# Lecture Notes: Reading Antibody Mutations Against a Sorting Domain

The target was the T9SS type A sorting domain-containing protein from a Bacteroidota bacterium.

Target sequence: MYSIIDPEKTYDNANICLSQGILYRTQNNQISNSGFLIFPNPAYDNLHINFEIEDDQRATLLIQNGIGQVVQEEILMGSVKERIFNIQNLSNGVYTVKMRLNNEIIHQEKLVILR

Starting antibody, heavy then light, each chain numbered sequentially: VH: DVQLQESGPSLVKPSQTLSLTCSVTGDSVTSDFWSWIRKFPGNRLEYMGYVSMAGLTKYNPSLKSRISITRDTSKNQYYLDLNSVTTEDTATYYCANFDGDYWGQGTLVTVSA VL: DIVLTQSPATLSVTPGNSVSLSCRASQSVFNDLHWYQQKSHESPRLLIKFANKLHSGIPSRFSGSGSGTDFTLSINSVETEDFGMYFCQQIAEFPLTFGGGTKLEIK

Here is the predicted structure of the unmutated complex.
Amino acid sequence: MYSIIDPEKTYDNANICLSQGILYRTQNNQISNSGFLIFPNPAYDNLHINFEIEDDQRATLLIQNGIGQVVQEEILMGSVKERIFNIQNLSNGVYTVKMRLNNEIIHQEKLVILR
Amino acid sequence: DVQLQESGPSLVKPSQTLSLTCSVTGDSVTSDFWSWIRKFPGNRLEYMGYVSMAGLTKYNPSLKSRISITRDTSKNQYYLDLNSVTTEDTATYYCANFDGDYWGQGTLVTVSA
Amino acid sequence: DIVLTQSPATLSVTPGNSVSLSCRASQSVFNDLHWYQQKSHESPRLLIKFANKLHSGIPSRFSGSGSGTDFTLSINSVETEDFGMYFCQQIAEFPLTFGGGTKLEIK
């Protein structure tokens, strides 16, 4: 589950992280702040999401543009701890990534897409 | 109490577009992910696709460019359009929420010349 | 697409006896598997979510087990209203897929 970006393979984390992302992932083999991590940031074509919810829960990932429009929406299943989403159709800019569970936003992060 | 009701024609000719409406009561069409599912003769179920809470769609690749799912938030309805139908599209069509808690009663659509 | 194979295709049982229905996935679906009942001329009814979570309002004689590729729906002491079709559905990977069904009928 964590094997590709497994912190036990700290060197693997360095391959996908820029100057700031190493701290992001090497800390404890877990999503380091509140169980939600997006990377890389800035992003290109793919967005990696690490998250933790119960195995019998379904959450929604929302990506909003600068005027608050939802431009991408994905389903997150509690059976897995990470997902990779294609974001090639999103233009350069600043976005807000939100995770909704049980009709509440439980996580929110700024995403920069820069190509 | 959430209720779903399909409506539309029961007979469609080959090459035409099959168009169905799902009316949602007891919840907002913007408050969940809403699905279309069909059951062929012989009890085979096929998940066709959904419209998300934000109005974004995802479709079964088997239906490719033939399928369109849309919604009208003012009427609290969502719709299925399936174009270029053949007799193999004869099935009972259901609307349902994504999690499967609520289903419409189903509507049989026959595709026949 | 993930193929779900249900067995047996038909299961005959005398009311009061217990039964188990099988669903096998062509690859792991973790615990992302639901069970539905469908009686004649009715829509599907959700019984079990996530392999083993009994859905609200469903009698406790229904239970689910399994993970990965092998799943079982169990009905303890079958009642006359339980006869009909039973389908499994995987929700791990799009497109979502259903099993071919098991018909539960009176012996």
């Amino acid at each position: 589950m964590y094997s590709i970006i497994d912190p036990e393979k700290t060197y693997d984390n360095a391959n996908i992280c820029l100057s700031q992302g190493i701290l992001y992932r090497t800390q404890n083999n877990q999503i380091s702040n509140s169980g939600f991590l997006i990377f890389p940031n800035p992003a290109y074509d793919n967005l990696h999401i690490n998250f933790e919810i119960e195995d019998d829960q379904r959450a929604t990932l929302l990506i909003q543009n600068g005027i608050g429009q939802v431009v991408q929406e994905e389903i997150l299943m509690g059976s897995v701890k990470e997902r990779i989403f294609n974001i090639q159709n999103l233009s350069n800019g600043v976005y807000t990534v939100k995770m909704r569970l049980n009709n509440e936003i439980i996580h929110q992060e700024k995403l920069v897409i820069l190509r | 109490d959430v209720q779903l009701q399909e409506s539309g024609p029961s007979l469609v000719k080959p090459s035409q577009t099959l168009s169905l409406t799902c009316s949602v009561t007891g919840d907002s069409v913007t408050s969940d992910f809403w699905s279309w599912i069909r059951k062929f003769p012989g009890n085979r179920l096929e998940y066709m696709g959904y419209v998300s809470m934000a109005g974004l769609t995802k479709y079964n690749p088997s239906l490719k460019s033939r399928i369109s799912i849309t919604r009208d938030t003012s009427k609290n309805q969502y719709y299925l359009d399936l174009n270029s139908v053949t007799t193999e599209d004869t099935a009972t069509y259901y609307c349902a929420n994504f999690d499967g808690d609520y289903w419409g009663q189903g509507t049989l659509v026959t595709v026949s010349a | 697409d993930i193929v779900l194979t249900q067995s047996p295709a038909t299961l005959s049982v005398t009311p009061g006896n217990s039964v188990s229905l099988s669903c096998r996935a062509s690859q792991s679906v973790f615990n992302d598997l639901h069970w539905y009942q469908q009686k004649s001329h009715e829509s599907p009814r959700l019984l079990i979510k996530f392999a083993n979570k009994l859905h609200s309002g469903i009698p406790s004689r229904f239970s689910g087990s399994g993970s990965g590729t092998d799943f079982t729906l169990s009905i303890n002491s079958v009642e006359t209203e339980d006869f009909g079709m039973y389908f499994c559905q995987q929700i791990a990977e799009f497109p979502l897929t259903f099993g071919g069904g098991t018909k539960l009928e009176i012996k």

Every structure and every binding outcome below was computed, not measured.

## 1. Heavy position 50 and light position 30

The first variant carried two mutations: Y to D at heavy position 50, in CDR-H2, and F to Y at light position 30, in CDR-L1. Heavy Y50 had packed on the target's I75, and light F30 on the target's S79 and V80.

With both in place, interaction with the target was predicted to be essentially unaffected, so the current lead stayed as it was. Heavy D50 had no steady target contact, while light Y30 kept V80 but not S79. The likely reading is that neither lost contact mattered much, although offsetting effects cannot be ruled out.

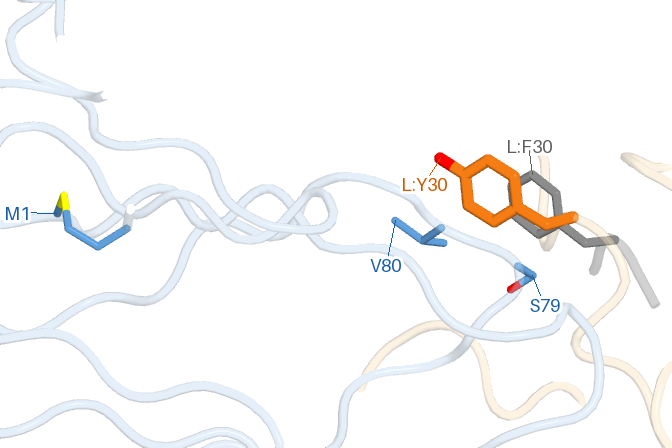
Light F to Y at position 30 near the target's M1, S79 and V80, with the old side chain in gray, the new one in orange and target residues in blue. Dashes in these pictures mark polar contacts in a single prediction; some don't hold up in repeat predictions, and the text doesn't count them.

## 2. Heavy position 53 and light position 30

This variant combined M to R at heavy position 53, in CDR-H2, with F to K at light position 30. Heavy M53 had packed on the target's R100; light F30 was again the residue resting on S79 and V80.

The pair was classified as affinity-enhancing by prediction, and both mutations were carried forward. Heavy R53 still packed on R100 despite the like charge, and light K30 packed on S79. These contacts do not explain the gain, and the pair was never separated, so neither mutation can claim it.

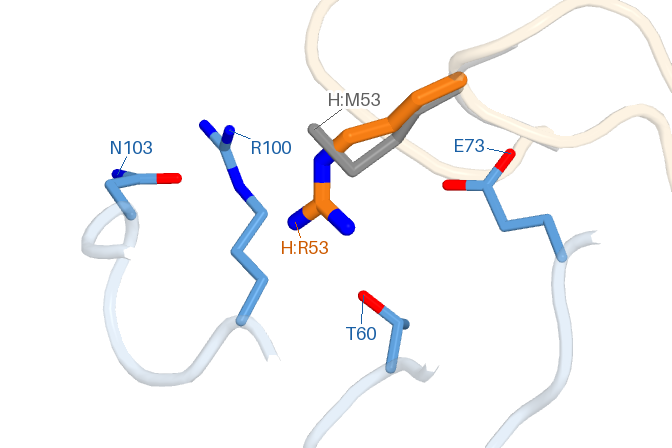
Heavy M to R at position 53 beside the target's T60, E73, R100 and N103.

## 3. Heavy positions 52 and 98

Here S became H at heavy position 52, in CDR-H2, and F became W at heavy position 98, in CDR-H3. Heavy S52 had hydrogen-bonded to the target's E73 and packed against it. Heavy F98 had packed on R58 and I75.

The predicted affinity change was a large loss, and the current lead was kept. The model could not place the variant reliably, so there were no new contacts to read. Both replacements were bulkier than the originals, and crowding is a reasonable suspicion, but no more than that.

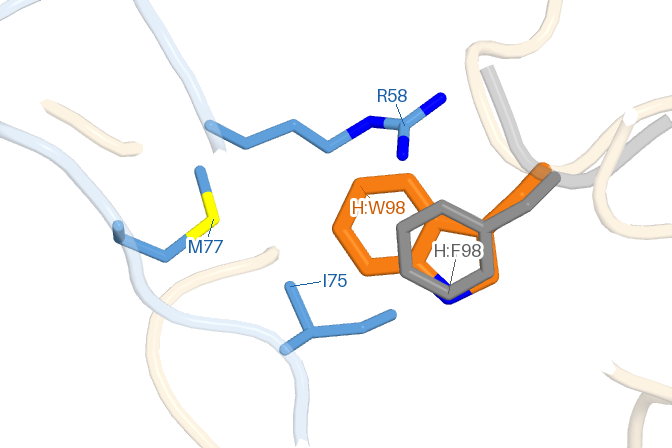
Heavy F to W at position 98 beside the target's R58, I75 and M77.

## 4. Heavy positions 56 and 98, light position 32

Three mutations came together: L to P at heavy position 56, in CDR-H2; F to L at heavy position 98; and D to Y at light position 32, in CDR-L1. Heavy L56 had packed on the target's Q72 and E73, and heavy F98 on R58 and I75. Light D32 had packed on M77 and hydrogen-bonded to S79.

The variant was annotated as strongly affinity-lowering, again by prediction, and was set aside. Its placement was too uncertain for contacts to be trusted. Three contact residues had changed at once, so the loss cannot be assigned to any one of them.

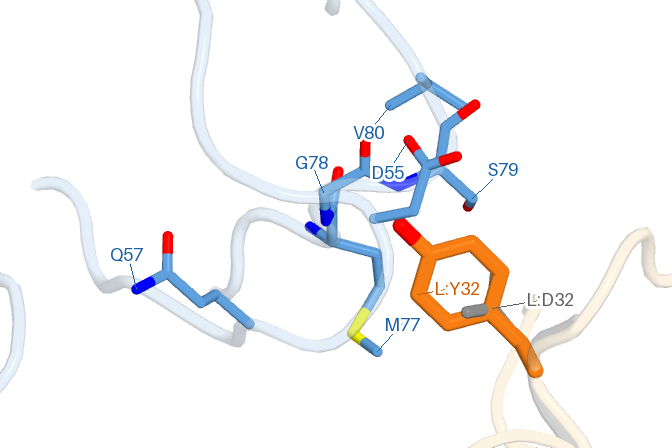
Light D to Y at position 32, laid onto the earlier design's pose, near the target's D55, Q57, M77, G78, S79 and V80.

## 5. Heavy positions 33 and 53, light position 91

This variant joined F to V at heavy position 33, in CDR-H1, with R to W at heavy position 53 and I to Y at light position 91, in CDR-L3. Heavy F33 had packed on the target's T60, E73 and I75, heavy R53 on R100, and light I91 on M77.

Interaction with the target was predicted to be strongly disfavoured, and the current lead stood. Once more, the model gave no dependable arrangement of the complex. V is smaller than F and would probably fill less of the space beside I75, but the other two mutations may have contributed as much.

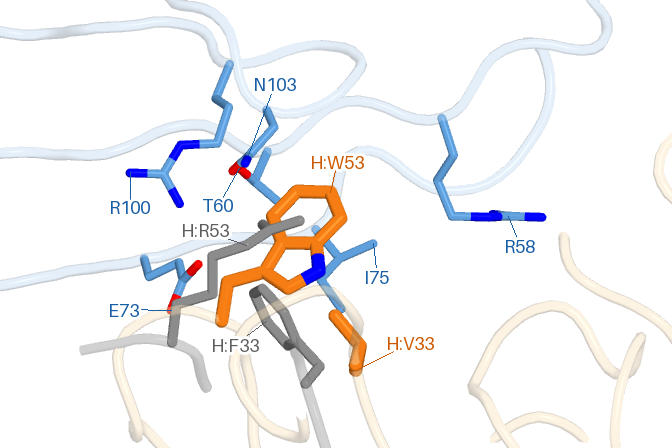
Heavy F to V at position 33 and R to W at position 53, near the target's R58, T60, E73, I75, R100 and N103.

## 6. Light position 92

A single mutation was made: A to L at light position 92, in CDR-L3. Light A92 had no steady contact with the target.

The mutation was classified as affinity-enhancing in the predictions, and it was carried forward. Light L92 made only light contact with M77, S79 and V80. Because it was tested alone, the predicted gain belongs to this mutation. A larger nonpolar side chain probably helped by reaching a part of the target that A could not.

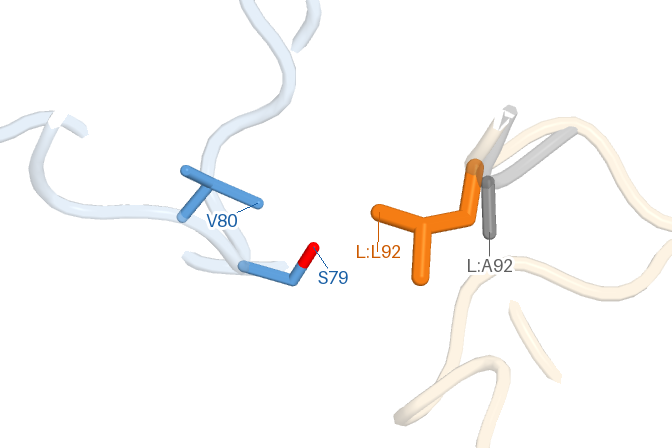
Light A to L at position 92 beside the target's S79 and V80.

## 7. Heavy position 29

Again one residue changed: V to I at heavy position 29, in CDR-H1. Heavy V29 had no steady target contact.

The predicted affinity was at parity, and the current lead was unchanged. Heavy I29 did not reach the target either. Both side chains are nonpolar and close in size, so little difference would be expected at a position away from the contact surface.

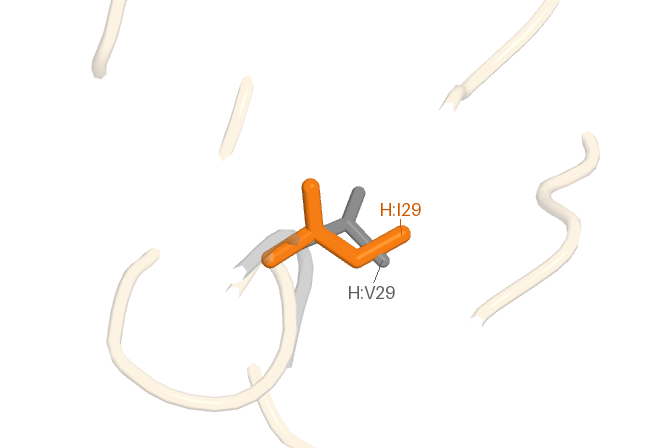
Heavy V to I at position 29, with no target residue close enough to be drawn.

## 8. Heavy positions 33 and 52, light position 53

This variant changed F to A at heavy position 33, S to E at heavy position 52, and K to H at light position 53, in CDR-L2. Heavy F33 had packed on T60, E73 and I75; heavy S52 had hydrogen-bonded to E73 and packed on it; light K53 had packed on D56.

It was annotated as strongly affinity-lowering by prediction, and it was not adopted. Heavy A33 lost steady contact. Heavy E52 gained a salt bridge with R100 and a hydrogen bond to T60, but sat near the like-charged E73. Light H53 hydrogen-bonded to D56. The whole pose shifted, and light N31 and D32 lost contacts. The new polar bonds evidently did not compensate, perhaps because the aromatic surface of F33 was gone.

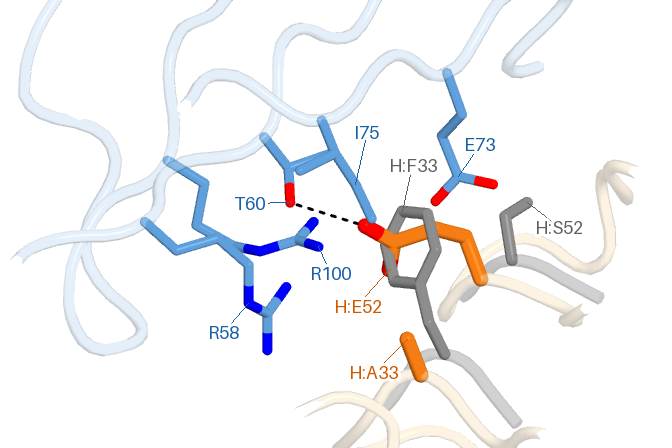
Heavy F to A at position 33 and S to E at position 52, near the target's R58, T60, E73, I75 and R100.

## 9. Light positions 31, 53 and 92

All three mutations fell on the light chain: N to D at position 31, in CDR-L1; K to V at position 53; and L to I at position 92. Light N31 had hydrogen-bonded to the backbone of the target's D55, K53 had packed on D56, and L92 had lightly touched M77, S79 and V80.

Under this variant, interaction with the target was predicted to be strongly disfavoured, leaving the lead in place. Light D31 lay close to D55, V53 had no steady contact, and I92 packed on V80. Placing a negative charge near D55 while removing a positive one near D56 probably suited this acidic patch poorly, though the three effects were not separated.

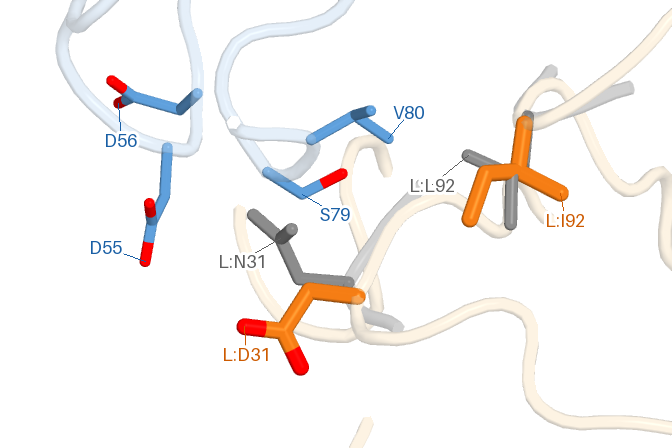
Light N to D at position 31 and L to I at position 92, near the target's D55, D56, S79 and V80.

## 10. Heavy positions 33 and 52, light position 31

The next variant carried F to S at heavy position 33, S to G at heavy position 52, and N to Y at light position 31. The original residues had supplied, respectively, packing on T60, E73 and I75; a hydrogen bond to and packing on E73; and a hydrogen bond to the backbone of D55.

The classification was strongly affinity-reducing, as a prediction, so none of the three was kept. Heavy S33 and light Y31 had no steady target contact, and heavy G52 only grazed E73. Heavy K58 gained a salt bridge with E74, and heavy L56 packed on V70. Those gains apparently did not make up for three weakened contact points.

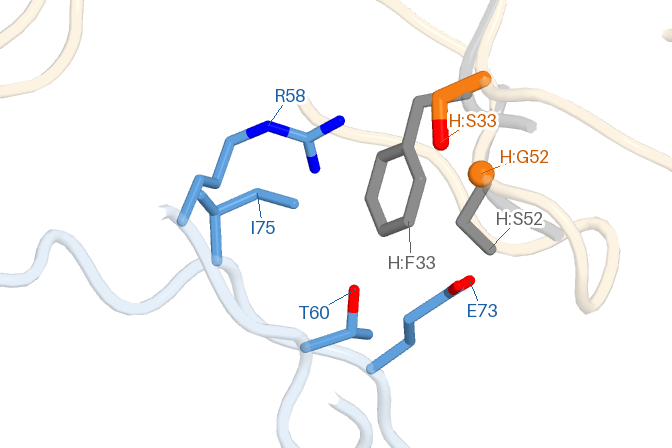
Heavy F to S at position 33 and S to G at position 52, near the target's R58, T60, E73 and I75.

## 11. Heavy positions 52 and 56

Two CDR-H2 residues changed: S to L at heavy position 52 and L to P at heavy position 56. Heavy S52 had hydrogen-bonded to E73 and packed on it, and heavy L56 had packed on V71, Q72 and E73.

Predicted affinity showed a large loss, and the current lead remained. Heavy L52 packed on E73 and I75 but could not hydrogen-bond through its side chain, while P56 scarcely met E73. The likely cost was a lost polar contact at one position and lost nonpolar surface at the other, in proportions that remain unknown.

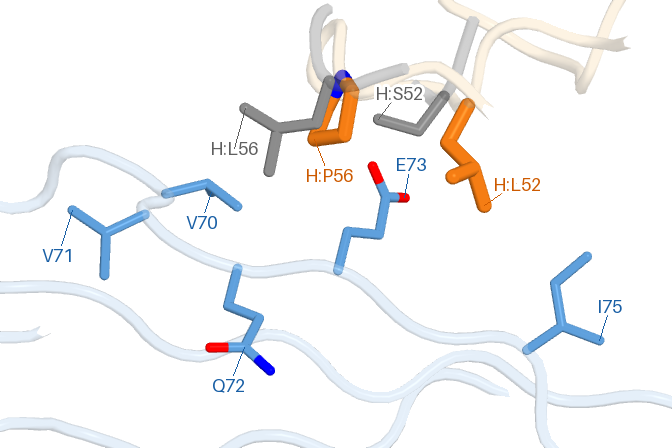
Heavy S to L at position 52 and L to P at position 56, near the target's V70, V71, Q72, E73 and I75.

## 12. Heavy position 56, light positions 53 and 92

This variant combined L to M at heavy position 56 with K to N at light position 53 and L to V at light position 92. Heavy L56 had packed on V71, Q72 and E73, light K53 on D56, and light L92 had made its slight contacts with M77, S79 and V80.

It was annotated as strongly affinity-lowering, in prediction, and was dropped. Heavy M56 kept all three neighbours, so the contacts give no sign of trouble there. Light N53 hydrogen-bonded to D56, V92 barely met V80, and light N31 lost its bond to the D55 backbone. The weakening seemed to lie on the light-chain side, but these contacts do not fully explain its size.

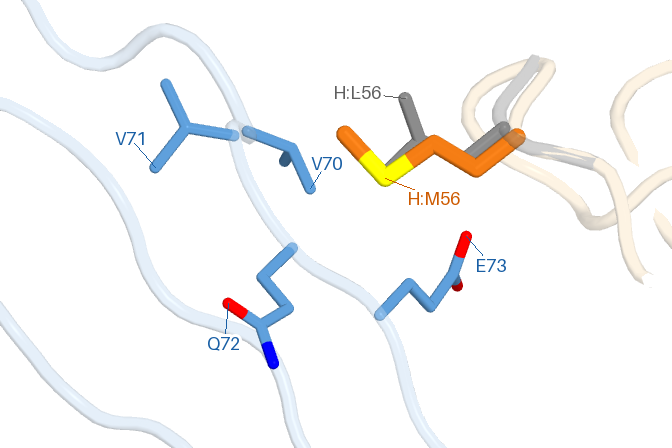
Heavy L to M at position 56 beside the target's V70, V71, Q72 and E73.

## 13. Heavy positions 32, 33 and 99

Three heavy-chain mutations were combined: D to E at position 32, in CDR-H1; F to P at position 33; and D to N at position 99, in CDR-H3. Heavy D32 had only lightly touched R58 in the current lead, F33 had packed on T60, E73 and I75, and D99 had formed a salt bridge with R58.

Interaction with the target was predicted to be strongly disfavoured, and the lead was retained. None of the three new residues held a steady target contact. N carries no charge, so the salt bridge with R58 was necessarily lost, and the packing of F33 went with it. Either could have been costly.

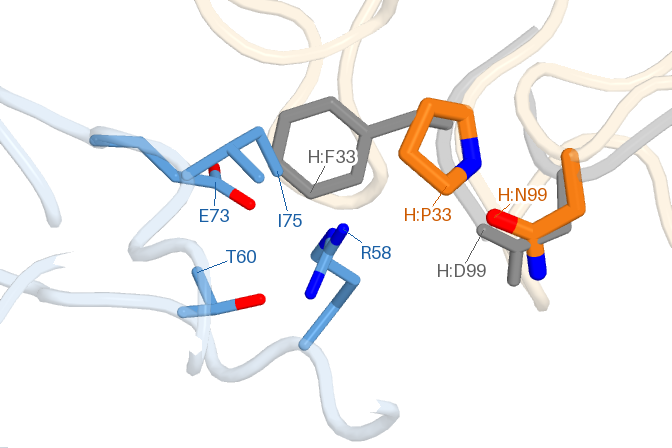
Heavy F to P at position 33 and D to N at position 99, near the target's R58, T60, E73 and I75.

## 14. Light position 32

One mutation was tested alone: D to E at light position 32. Light D32 had packed on M77 and hydrogen-bonded to S79.

The classification was affinity-neutral by prediction, and the lead did not change. Light E32 packed on M77 and S79 and hydrogen-bonded to S79, including its backbone. Nearby, light F50 lost its packing on M77. E preserves the charge and polarity of D, which probably explains why the mutation was tolerated.

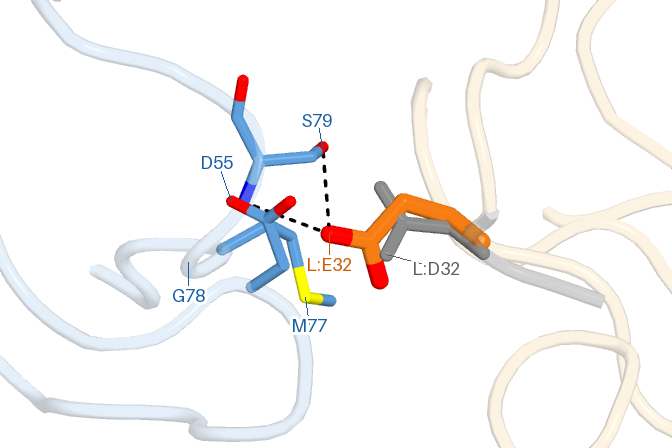
Light D to E at position 32 near the target's D55, M77, G78 and S79.

## 15. Light positions 32, 33 and 91

This light-chain variant carried D to I at position 32, L to V at position 33 and I to L at position 91. Light D32 had packed on M77 and hydrogen-bonded to S79, L33 had no steady target contact, and I91 had packed on M77.

The prediction was an affinity gain, and all three mutations were carried forward. Light I32 and L91 both packed on M77, V33 stayed out of contact, and light N31 gained a hydrogen bond to S79. A nonpolar residue at position 32 probably suits M77, but the three mutations share the credit.

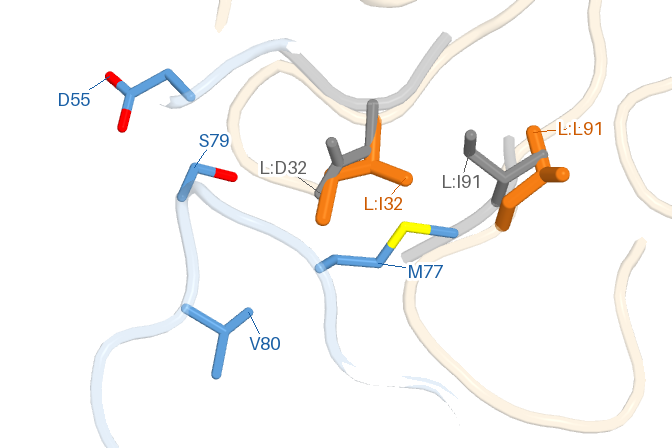
Light D to I at position 32 and I to L at position 91, near the target's D55, M77, S79 and V80.

## 16. Light position 31

A single mutation followed: N to K at light position 31. Light N31 had hydrogen-bonded to S79 and to the backbone of D55.

The variant was annotated as affinity-lowering, a plain predicted loss, and N31 was kept. Light K31 only brushed S79, and both hydrogen bonds were gone. Their loss is the likely reason, and the positive charge of K did not rescue binding in the model despite the acidic residues nearby.

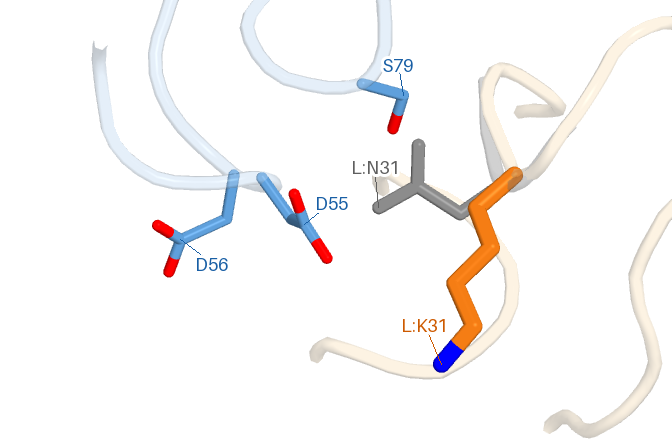
Light N to K at position 31 near the target's D55, D56 and S79.

## 17. Heavy positions 33 and 52, light position 50

Here F became L at heavy position 33, S became A at heavy position 52, and F became E at light position 50, in CDR-L2. Heavy F33 had packed on T60, E73 and I75; heavy S52 had hydrogen-bonded to E73 and packed on it; light F50 had packed on D56, Q57 and M77.

Interaction with the target was predicted to be strongly disfavoured, and the lead held. Heavy L33 kept only I75, and A52 packed on E73 without the hydrogen bond. Light E50 formed a salt bridge with R58, but heavy D32 lost its own. The new charge pair may therefore have largely replaced an old one while nonpolar packing was lost.

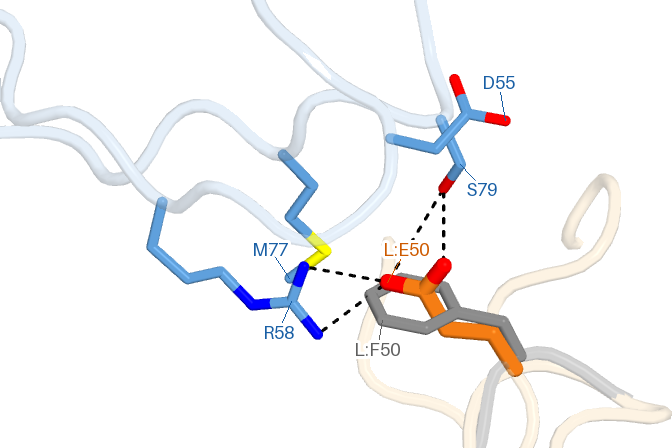
Light F to E at position 50, with the old binder laid onto the new pose, near the target's D55, R58, M77 and S79.

## 18. Heavy position 54 and light position 50

The variant paired A to D at heavy position 54, in CDR-H2, with F to L at light position 50. Heavy A54 had packed on V70 and hydrogen-bonded to E73 through its own backbone. Light F50 had packed on D56, Q57 and M77.

It was classified as affinity-reducing by prediction, and neither mutation was adopted. Heavy D54 gained a salt bridge with R100 but lay close to the like-charged E73, while light L50 kept only D56. Repulsion at E73 and the smaller side chain at position 50 are both plausible causes.

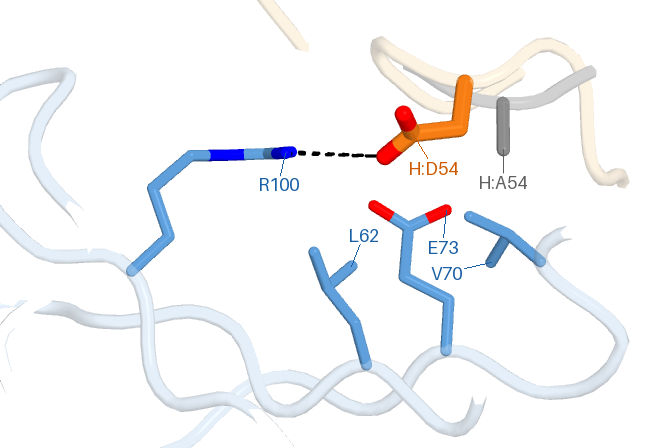
Heavy A to D at position 54 near the target's L62, V70, E73 and R100.

## The best design overall

The lead established with light I32, V33 and L91 was never displaced, and it finished as the best design. It also carried heavy R53, light K30 and light L92, and was predicted to bind far better than the starting antibody.

Final antibody, heavy then light: VH: DVQLQESGPSLVKPSQTLSLTCSVTGDSVTSDFWSWIRKFPGNRLEYMGYVSRAGLTKYNPSLKSRISITRDTSKNQYYLDLNSVTTEDTATYYCANFDGDYWGQGTLVTVSA VL: DIVLTQSPATLSVTPGNSVSLSCRASQSVKNIVHWYQQKSHESPRLLIKFANKLHSGIPSRFSGSGSGTDFTLSINSVETEDFGMYFCQQLLEFPLTFGGGTKLEIK

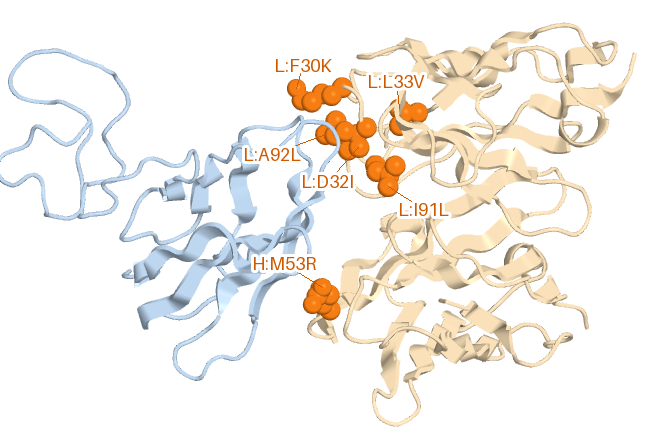
The whole final complex, with the target in pale blue, the binder in pale orange and the side chains that differ from the start as orange spheres.

## What this target wants from a binder

The predictions favor a heavy chain that sets nonpolar side chains against the strand residues around I75. F at position 33 is the safest choice: V, A, S, P and L all appeared in variants with large predicted losses, though always in company. F98 and L56 deserve similar caution. S52, small and able to hydrogen-bond to E73, was also never replaced successfully, but never tested alone. D99 is best kept acidic to pair with the target's R58, and added negative charge near E73 is best avoided.

On the light chain, N31 has the clearest support, since K alone weakened predicted binding. L92 has the clearest gain, having been tested alone. Position 32 accepted E and did well with I as part of a group, which suggests that contact with M77 matters more than charge. F50 appears to favor a broad aromatic side chain, and K53 a positive one facing D56, but both lessons rest on combined mutations. Heavy positions 29 and 50 look more permissive, the latter judged only from a paired variant.

The broader lesson is that a new salt bridge or hydrogen bond did not guarantee a better prediction when established packing was lost in the same variant.